Shaping an antibody Fv against an Alteromonadales toxin

An arginine projected from a loop of the target, a toxin from Alteromonadales, offering a charged tip for salt bridges and a long stem for nonpolar packing. Beside it lay partly hydrophobic strands, with helical residues at the margins of the site. All structures and binding outcomes described here came from computation, and none was measured.

The target sequence, possibly one domain of the toxin, was: MSEYTLSNRAVDDLTRIYQYTVADFGIEQADAYLNGMQECFNLLASKPKIANNVTDIRAGYLRYLYRKHSIFFKVRTKDIFIVRVLHQQMKYELHLTS

The starting antibody Fv was: VH: QVQLVQSGAEVKKPGSSVKVSCKASGYTIFNNQMHWVRQAPGQGLEWIGYILPIFEEEEYNQKFKDKATITADESTNTAYMELSSLRSEDTAVYYCARHRRGALYWGQGTLVTVSS VL: DIQMTQSPSTLSASVGDRVTITCSASSSVSYIHWYQQKPGKAPKLLIYTTSNLESGVPARFSGSGSGTEFTLTISSLQPDDFATYYCHQNNNDYSTFGQGTKVEVK

Predicted starting complex, target first:
Amino acid sequence: MSEYTLSNRAVDDLTRIYQYTVADFGIEQADAYLNGMQECFNLLASKPKIANNVTDIRAGYLRYLYRKHSIFFKVRTKDIFIVRVLHQQMKYELHLTS
Amino acid sequence: QVQLVQSGAEVKKPGSSVKVSCKASGYTIFNNQMHWVRQAPGQGLEWIGYILPIFEEEEYNQKFKDKATITADESTNTAYMELSSLRSEDTAVYYCARHRRGALYWGQGTLVTVSS
Amino acid sequence: DIQMTQSPSTLSASVGDRVTITCSASSSVSYIHWYQQKPGKAPKLLIYTTSNLESGVPARFSGSGSGTEFTLTISSLQPDDFATYYCHQNNNDYSTFGQGTKVEVK
Repeated sequence: MSEYTLSNRAVDDLTRIYQYTVADFGIEQADAYLNGMQECFNLLASKPKIANNVTDIRAGYLRYLYRKHSIFFKVRTKDIFIVRVLHQQMKYELHLTS
Repeated sequence: QVQLVQSGAEVKKPGSSVKVSCKASGYTIFNNQMHWVRQAPGQGLEWIGYILPIFEEEEYNQKFKDKATITADESTNTAYMELSSLRSEDTAVYYCARHRRGALYWGQGTLVTVSS
Repeated sequence: DIQMTQSPSTLSASVGDRVTITCSASSSVSYIHWYQQKPGKAPKLLIYTTSNLESGVPARFSGSGSGTEFTLTISSLQPDDFATYYCHQNNNDYSTFGQGTKVEVK
């Protein structure tokens, strides 16, 4: 059976996503979004090859876009390990203003 | 536009420690590996390790696991490398380097001299 | 660890010469990178991913190879090219360097 495991930081990421989605769209929309996200984690656990490699960030890691968020994970022997869930508009190569 | 500026040269006694800084500008260290490499006088390049803040990952050359500690401060966009229990053999220029497409883009280097 | 061995360790050449430096890996790697270093300066990237010329690097530099054998070629050596050259592999983001090749005036 294909399984996924969330890192501690990914749990925090999802908590923040839920909070922002409640604030912007209400509880029903936030619940639907997170339920869809969980279904996506299960899909990725069974078919990790549908995700893209992110070798520019870290060799061996994968990224999959679920709606407005990128799911970062790696494949392990018995599961996939969800490392981070970050908004797609977060610029990974941001220019700092300071 | 992209720049890495390292802290100044250090002169240290054996048995002490040193912390070298590497301030990045023009990009964020959050999702970009920051590598450290040393070069002893007249010698080649030795890879020490890297930090990758987005995944909270550090990787070290086995030779340096008990010598070096690599950290990062995302709020100041600065990486650090601390060397402990310094010996004369640790005298070298220490470089930080940005990782892109597998290749390294180097800071100016920091000379650490260990002498009694 | 993947060992990187450069040949030759030192190379004497004249302006205008074609220079070839080789880099051998102890096991197969997907690609390598090449750096130039002058005394008192940080290494400078020349070639990334085996054959891609870094921006601002003269076209006389080229790289090739695959598997365990890679080369850096300078088609017509210029005065600015007397330096030490390093190859670099980073399989699984774990890096090793060749020992360096010093190109000096004949």

Binder residues carry the prefix H: for the heavy chain or L: for the light chain, and target residues carry none. Numbering is sequential along each chain and follows no antibody scheme.

In the starting model, that arginine, R58, formed salt bridges with H:E57 and L:D93 and hydrogen bonds with H:Y50 and the backbone of L:N92. CDR-H2 supplied most of the packing, with H:L52, H:I54 and H:F55 lying against the target's loop and strands, while CDR-H1 reached L86 and Y92. A script chose the changes, and each step was compared with the current lead, initially this design.

The first step was L:N90H, at a CDR-L3 asparagine with no stable contact to the target. Predicted affinity was essentially unchanged, and the change was not kept. The histidine also made no lasting contact, but the pose shifted. L:N92 gained hydrogen bonds to R58 and the A59 backbone, while L:D93 lost its bond to that backbone and H:F55 lost its packing on R84. These gains and losses may have cancelled.

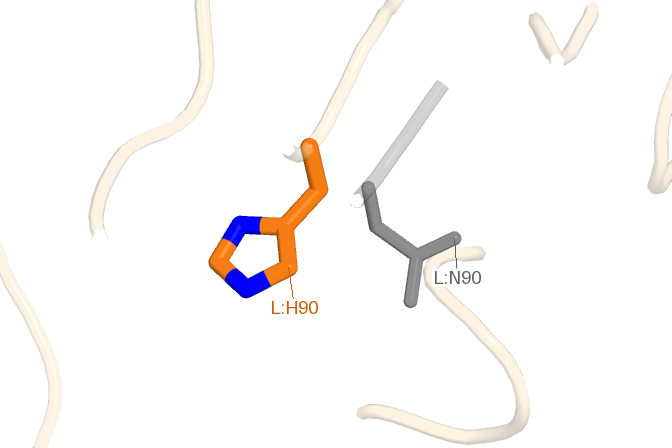
L:N90H is shown with the old side chain in gray and the new one in orange; target residues, blue in the close-ups, are too distant to appear here. Only one of the repeated predictions is pictured each time, with dashes for its possible hydrogen bonds; the text follows the consensus of the predictions, so the two can differ.

Next came H:I54V + H:H99W. The CDR-H2 isoleucine had packed on L86 and hydrogen-bonded to R84 through its backbone, and the CDR-H3 histidine had only grazed T55 and D56. The variant ranked lower. Valine preserved the backbone bond but, one carbon shorter, no longer packed on L86, and tryptophan found no steady partner. The lost packing was a plausible cause, although either change could have contributed.

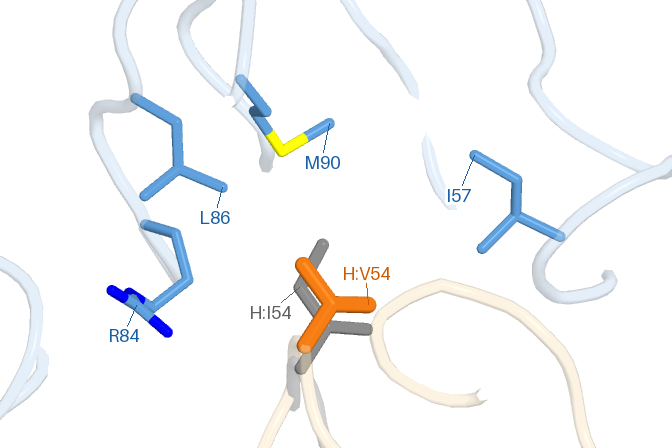
H:I54V is shown with target residues I57, R84, L86 and M90.

In H:T28K + H:L52Y, the changes replaced a CDR-H1 threonine that brushed Y92, E93 and L94, and a leucine that packed on I57 and R58. This was a much poorer predicted binder, with no reliable placement on the target. Tyrosine may have crowded the loop in these surroundings, or the added lysine may have been unwelcome, but the pair could not distinguish these possibilities.

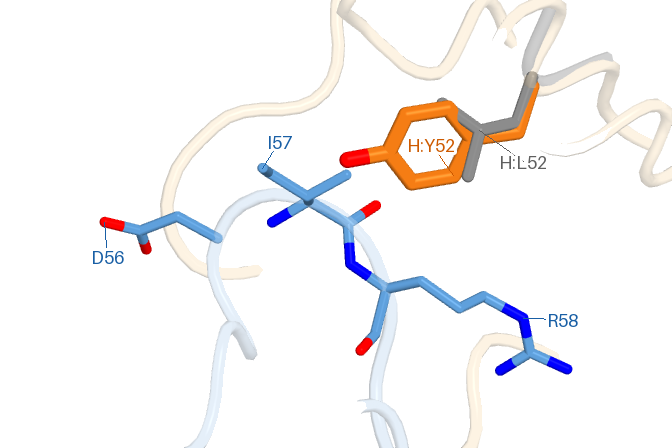
H:L52Y, laid onto the earlier design's pose, is shown with D56, I57 and R58.

The step H:I54D + H:E56W altered both the isoleucine on L86 and a glutamate that formed a salt bridge with the helical residue R9. The modelled interface deteriorated severely, and no trustworthy pose emerged. Aspartate put a charge where a hydrocarbon had packed, while tryptophan removed the charge that had complemented R9. Either mismatch might have been enough.

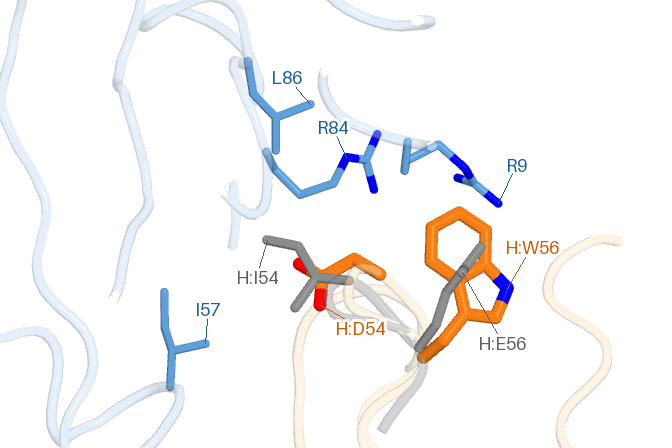
H:I54D + H:E56W, laid onto the earlier design's pose, is shown with R9, I57, R84 and L86.

H:Y50S + H:L52Y changed the tyrosine that hydrogen-bonded to R58 together with the leucine on I57 and R58. The variant ranked about level with the current lead and was set aside. Serine made no steady contact, H:Y52 packed on R58 alone, and H:E59 gained a salt bridge to that arginine. Meanwhile, H:Q33 and L:D93 lost their hydrogen bonds to the backbones of I57 and A59, respectively. Tyrosine could therefore be accommodated at H:52, perhaps because the small serine made room, and the new salt bridge may have offset the losses.

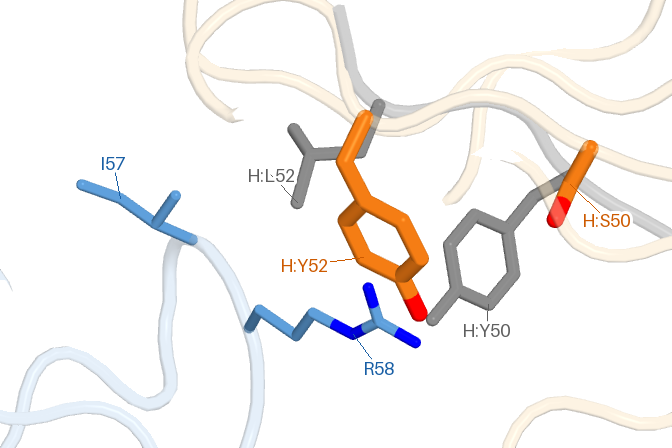
H:Y50S + H:L52Y is shown with I57 and R58.

H:N31H + H:Y50E again replaced the tyrosine bonded to R58, this time along with a CDR-H1 asparagine that packed on Y92 and hydrogen-bonded to its backbone. Predicted affinity fell steeply, and the complex could not be modelled with confidence. Glutamate might seem a natural partner for arginine, but H:E57, H:E59 and L:D93 were already nearby, and another acid may have brought repulsion. Disruption of the Y92 contact was also possible.

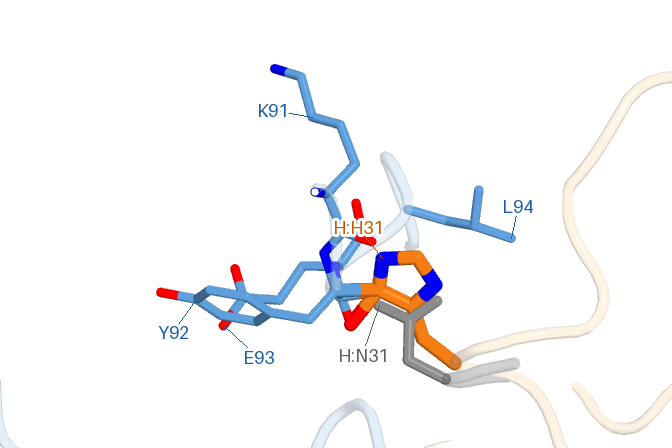
H:N31H is shown with K91, Y92, E93 and L94.

The single change H:F30Y added a hydroxyl to a CDR-H1 ring that packed on L86. The ranking hardly moved, and the current lead stayed. The pose shifted, leaving the tyrosine only in light contact with R84, L86 and K91. This position seemed able to tolerate a more polar ring without profiting from it.

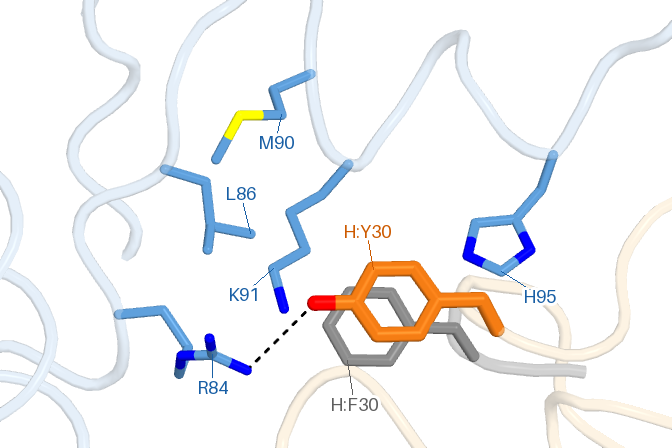
H:F30Y is shown with R84, L86, M90, K91 and H95.

In H:G26R + H:Y50F, a CDR-H1 glycine that skimmed L94 became arginine, and the tyrosine bonded to R58 lost its hydroxyl. The modelled interface improved, and this design became the current lead, carrying both changes forward. H:R26 only grazed L94 and L96, whereas H:F50 packed on R58 and H:E59 gained a salt bridge to it. That bridge had also appeared with serine at H:50, suggesting that removing the hydroxyl let H:E59 approach, while phenylalanine additionally kept a ring against the arginine. Neither change was tested alone, however, so the gain belonged to the pair.

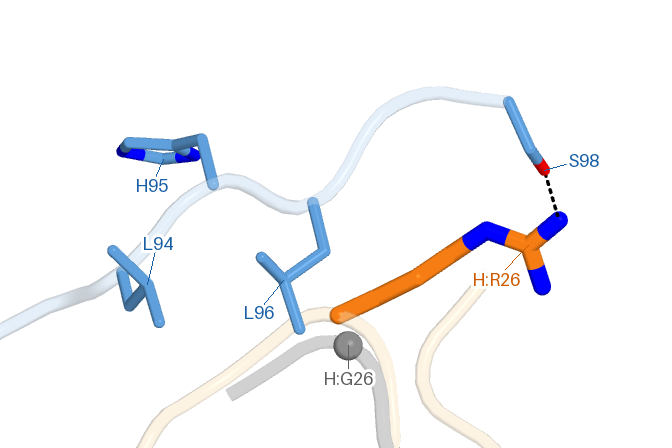
H:G26R is shown with L94, H95, L96 and S98.

H:Q33Y + H:E56D followed. The CDR-H1 glutamine had hydrogen-bonded to the I57 backbone, and the glutamate had both packed against R9 and formed a salt bridge with it. The variant ranked far lower and gave no dependable pose. A rigid tyrosine was unlikely to reproduce the glutamine's bond, and aspartate, though still negative, may have been too short for R9. Their separate effects remained unknown.

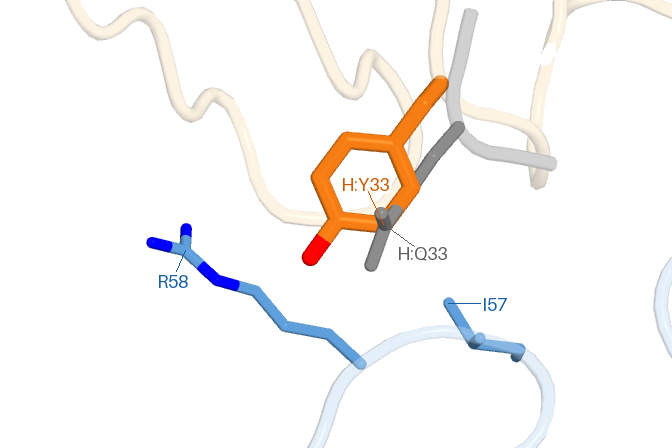
H:Q33Y is shown with I57 and R58.

H:I54E replaced the isoleucine that, in the current lead, packed on both F72 and L86 while keeping its backbone bond to R84. Predicted affinity dropped sharply, and the binder had no convincing position on the target. Here the change stood alone. Despite the nearby positive charge of R84, this spot apparently needed a nonpolar side chain, a reading consistent with the aspartate variant and with valine's loss of packing.

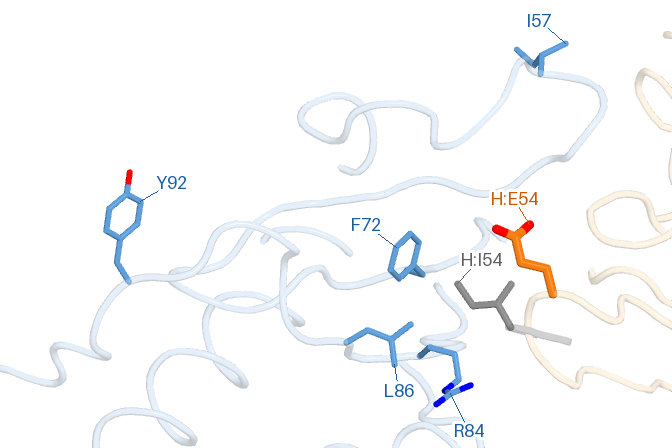
H:I54E is shown with I57, F72, R84, L86 and Y92.

H:F55Y added a hydroxyl to the phenylalanine nestled among I57, R58, Y61, F72, V83 and R84. The result was a far poorer predicted binder, for which no pose could be trusted. The pocket probably had neither room nor a hydrogen-bonding partner for the extra oxygen. The same substitution had been tolerated at H:30, which illustrated how much a seemingly conservative change depends on its surroundings.

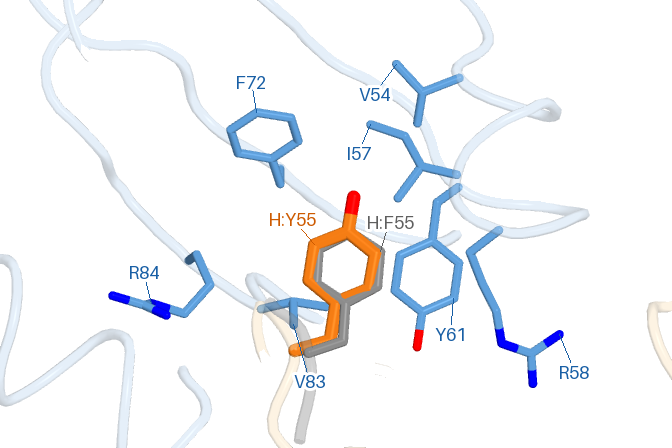
H:F55Y is shown with V54, I57, R58, Y61, F72, V83 and R84.

The step H:E57A + H:L104F removed a glutamate that formed a salt bridge with R58 and a hydrogen bond with Y61, and enlarged a CDR-H3 leucine with no stable target contact. The modelled interface deteriorated greatly. Alanine merely brushed R58, the new phenylalanine stayed out of steady contact, and H:F50 lost its packing on R58. Losing the glutamate's interactions was the most direct explanation, though an indirect effect of H:F104 could not be excluded.

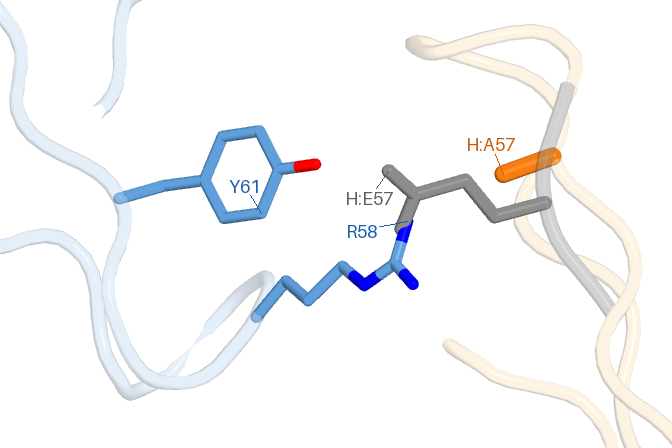
H:E57A is shown with R58 and Y61.

H:N31Y + H:H99N exchanged the asparagine packed on Y92 and the histidine lightly touching T55 and D56. Predicted affinity fell. The tyrosine packed on K91 and H95 instead of Y92, and H:N99 made no steady contact. H:F30 also lost packing it had made on M90, and L:D93 lost its bond to the A59 backbone. The new contacts apparently did not make up for the old ones, though neither change could be singled out.

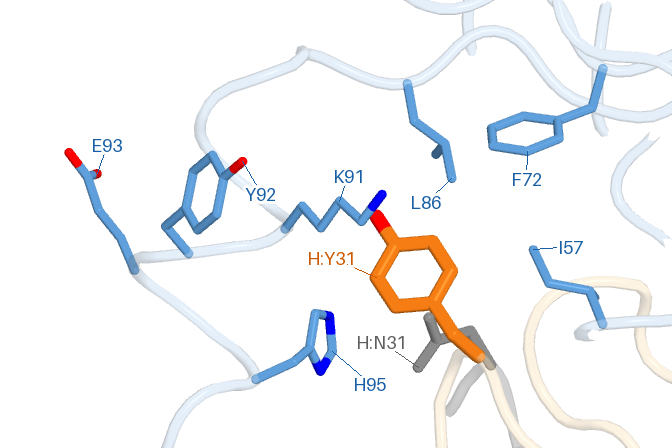
H:N31Y is shown with I57, F72, L86, K91, Y92, E93 and H95.

H:L52M substituted an unbranched hydrophobic side chain for the leucine on I57 and R58. It ranked much lower, with no credible pose to inspect. Hydrophobicity alone was evidently insufficient. Since tyrosine here had been tolerated when H:50 was serine, the position may have depended on a close fit with its neighbours, which flexible methionine did not provide beside H:F50.

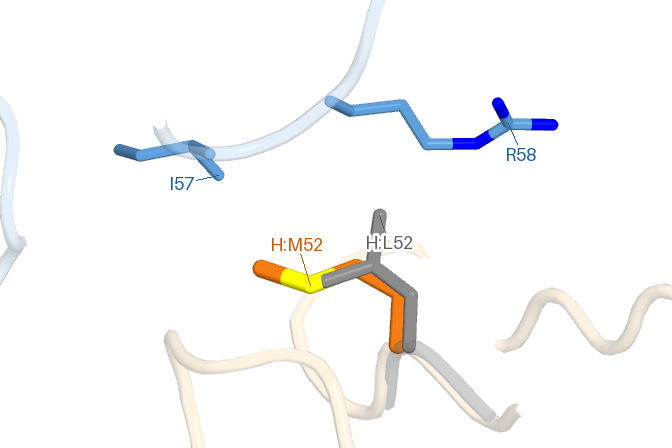
H:L52M is shown with I57 and R58.

H:H99R changed only the CDR-H3 histidine at the fringe of T55 and D56. Predicted affinity rose, and the variant became the current lead. Arginine hydrogen-bonded to the backbone of both residues, and L:D93 gained packing on A59, although H:F30 lost its packing on M90. A long side chain tipped with hydrogen-bond donors probably reached carbonyls that histidine could not. Tryptophan and asparagine, neither of which had made steady contact here, fitted that interpretation.

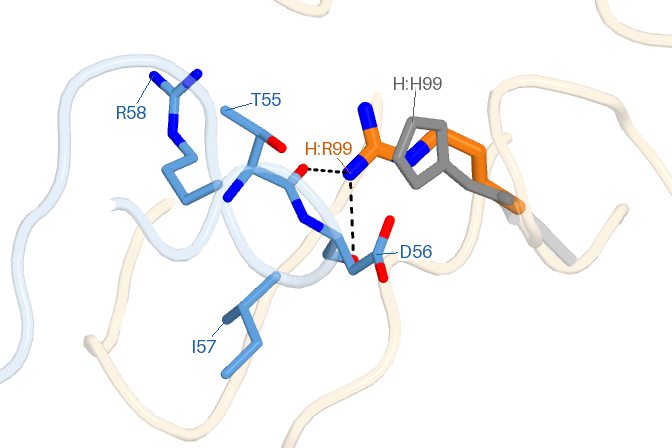
H:H99R is shown with T55, D56, I57 and R58.

H:F55S put a small polar residue in place of the ring that packed among I57, R58, Y61, F72, V83 and R84. The modelled interface deteriorated markedly, and the change was discarded. Serine hydrogen-bonded to Y61 and packed against it but left the rest of the pocket untouched, and H:F50 lost its packing on R58. Together with the tyrosine result, this suggested a pocket closely matched to phenylalanine in both size and polarity.

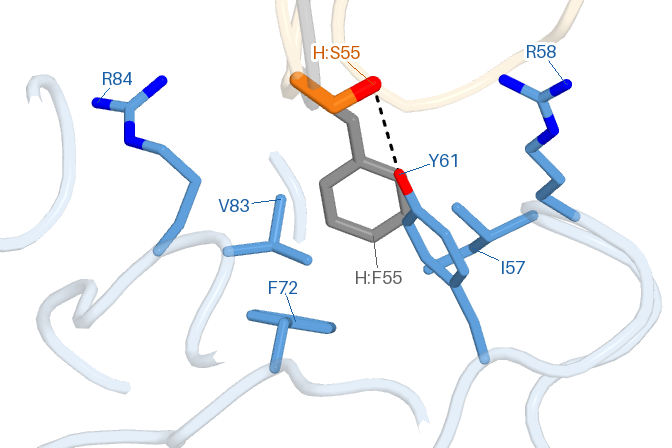
H:F55S is shown with I57, R58, Y61, F72, V83 and R84.

The best design overall carried H:G26R + H:Y50F + H:H99R. It ranked far higher than the starting Fv, and its predicted interface was of moderate confidence.

Its sequence was: VH: QVQLVQSGAEVKKPGSSVKVSCKASRYTIFNNQMHWVRQAPGQGLEWIGFILPIFEEEEYNQKFKDKATITADESTNTAYMELSSLRSEDTAVYYCARRRRGALYWGQGTLVTVSS VL: DIQMTQSPSTLSASVGDRVTITCSASSSVSYIHWYQQKPGKAPKLLIYTTSNLESGVPARFSGSGSGTEFTLTISSLQPDDFATYYCHQNNNDYSTFGQGTKVEVK

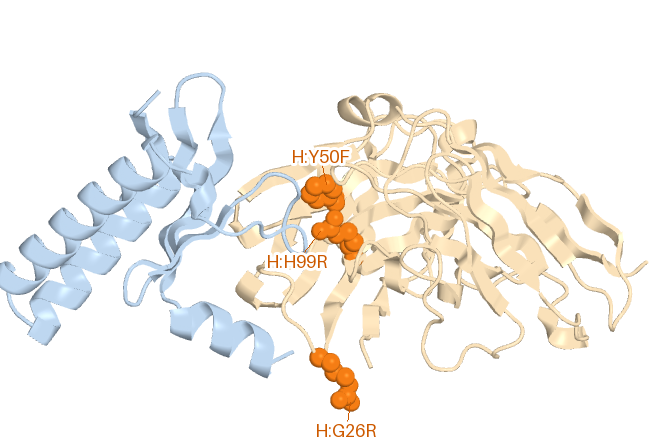
The whole final complex is shown with the target in pale blue, the binder in pale orange and the side chains that differ from the start as orange spheres.

For this target, the predictions favored a closely fitted nonpolar core in CDR-H2: phenylalanine at H:55 in the pocket between loop and strands, isoleucine at H:54 on F72 and L86, and leucine at H:52 on I57 and R58. Around R58, they favored acidic partners at H:57, H:59 and L:93, together with a plain aromatic ring at H:50, although that ring was tested only alongside H:G26R. The loop's backbone suited long hydrogen-bond donors, with arginine at H:99 reaching T55 and D56 and glutamine at H:33 reaching I57. At the edges, the best model retained H:E56 paired with R9, H:F30 on L86 and H:T28 on L94.

The clearest changes to avoid, on these predictions, were a charge at H:54, a hydroxyl-bearing or small side chain at H:55, and methionine at H:52. Paired changes also argued, less conclusively, against shortening H:I54, removing or shortening the glutamates at H:56 and H:57, replacing H:N31 or H:Q33 with a ring, and adding another acid at H:50.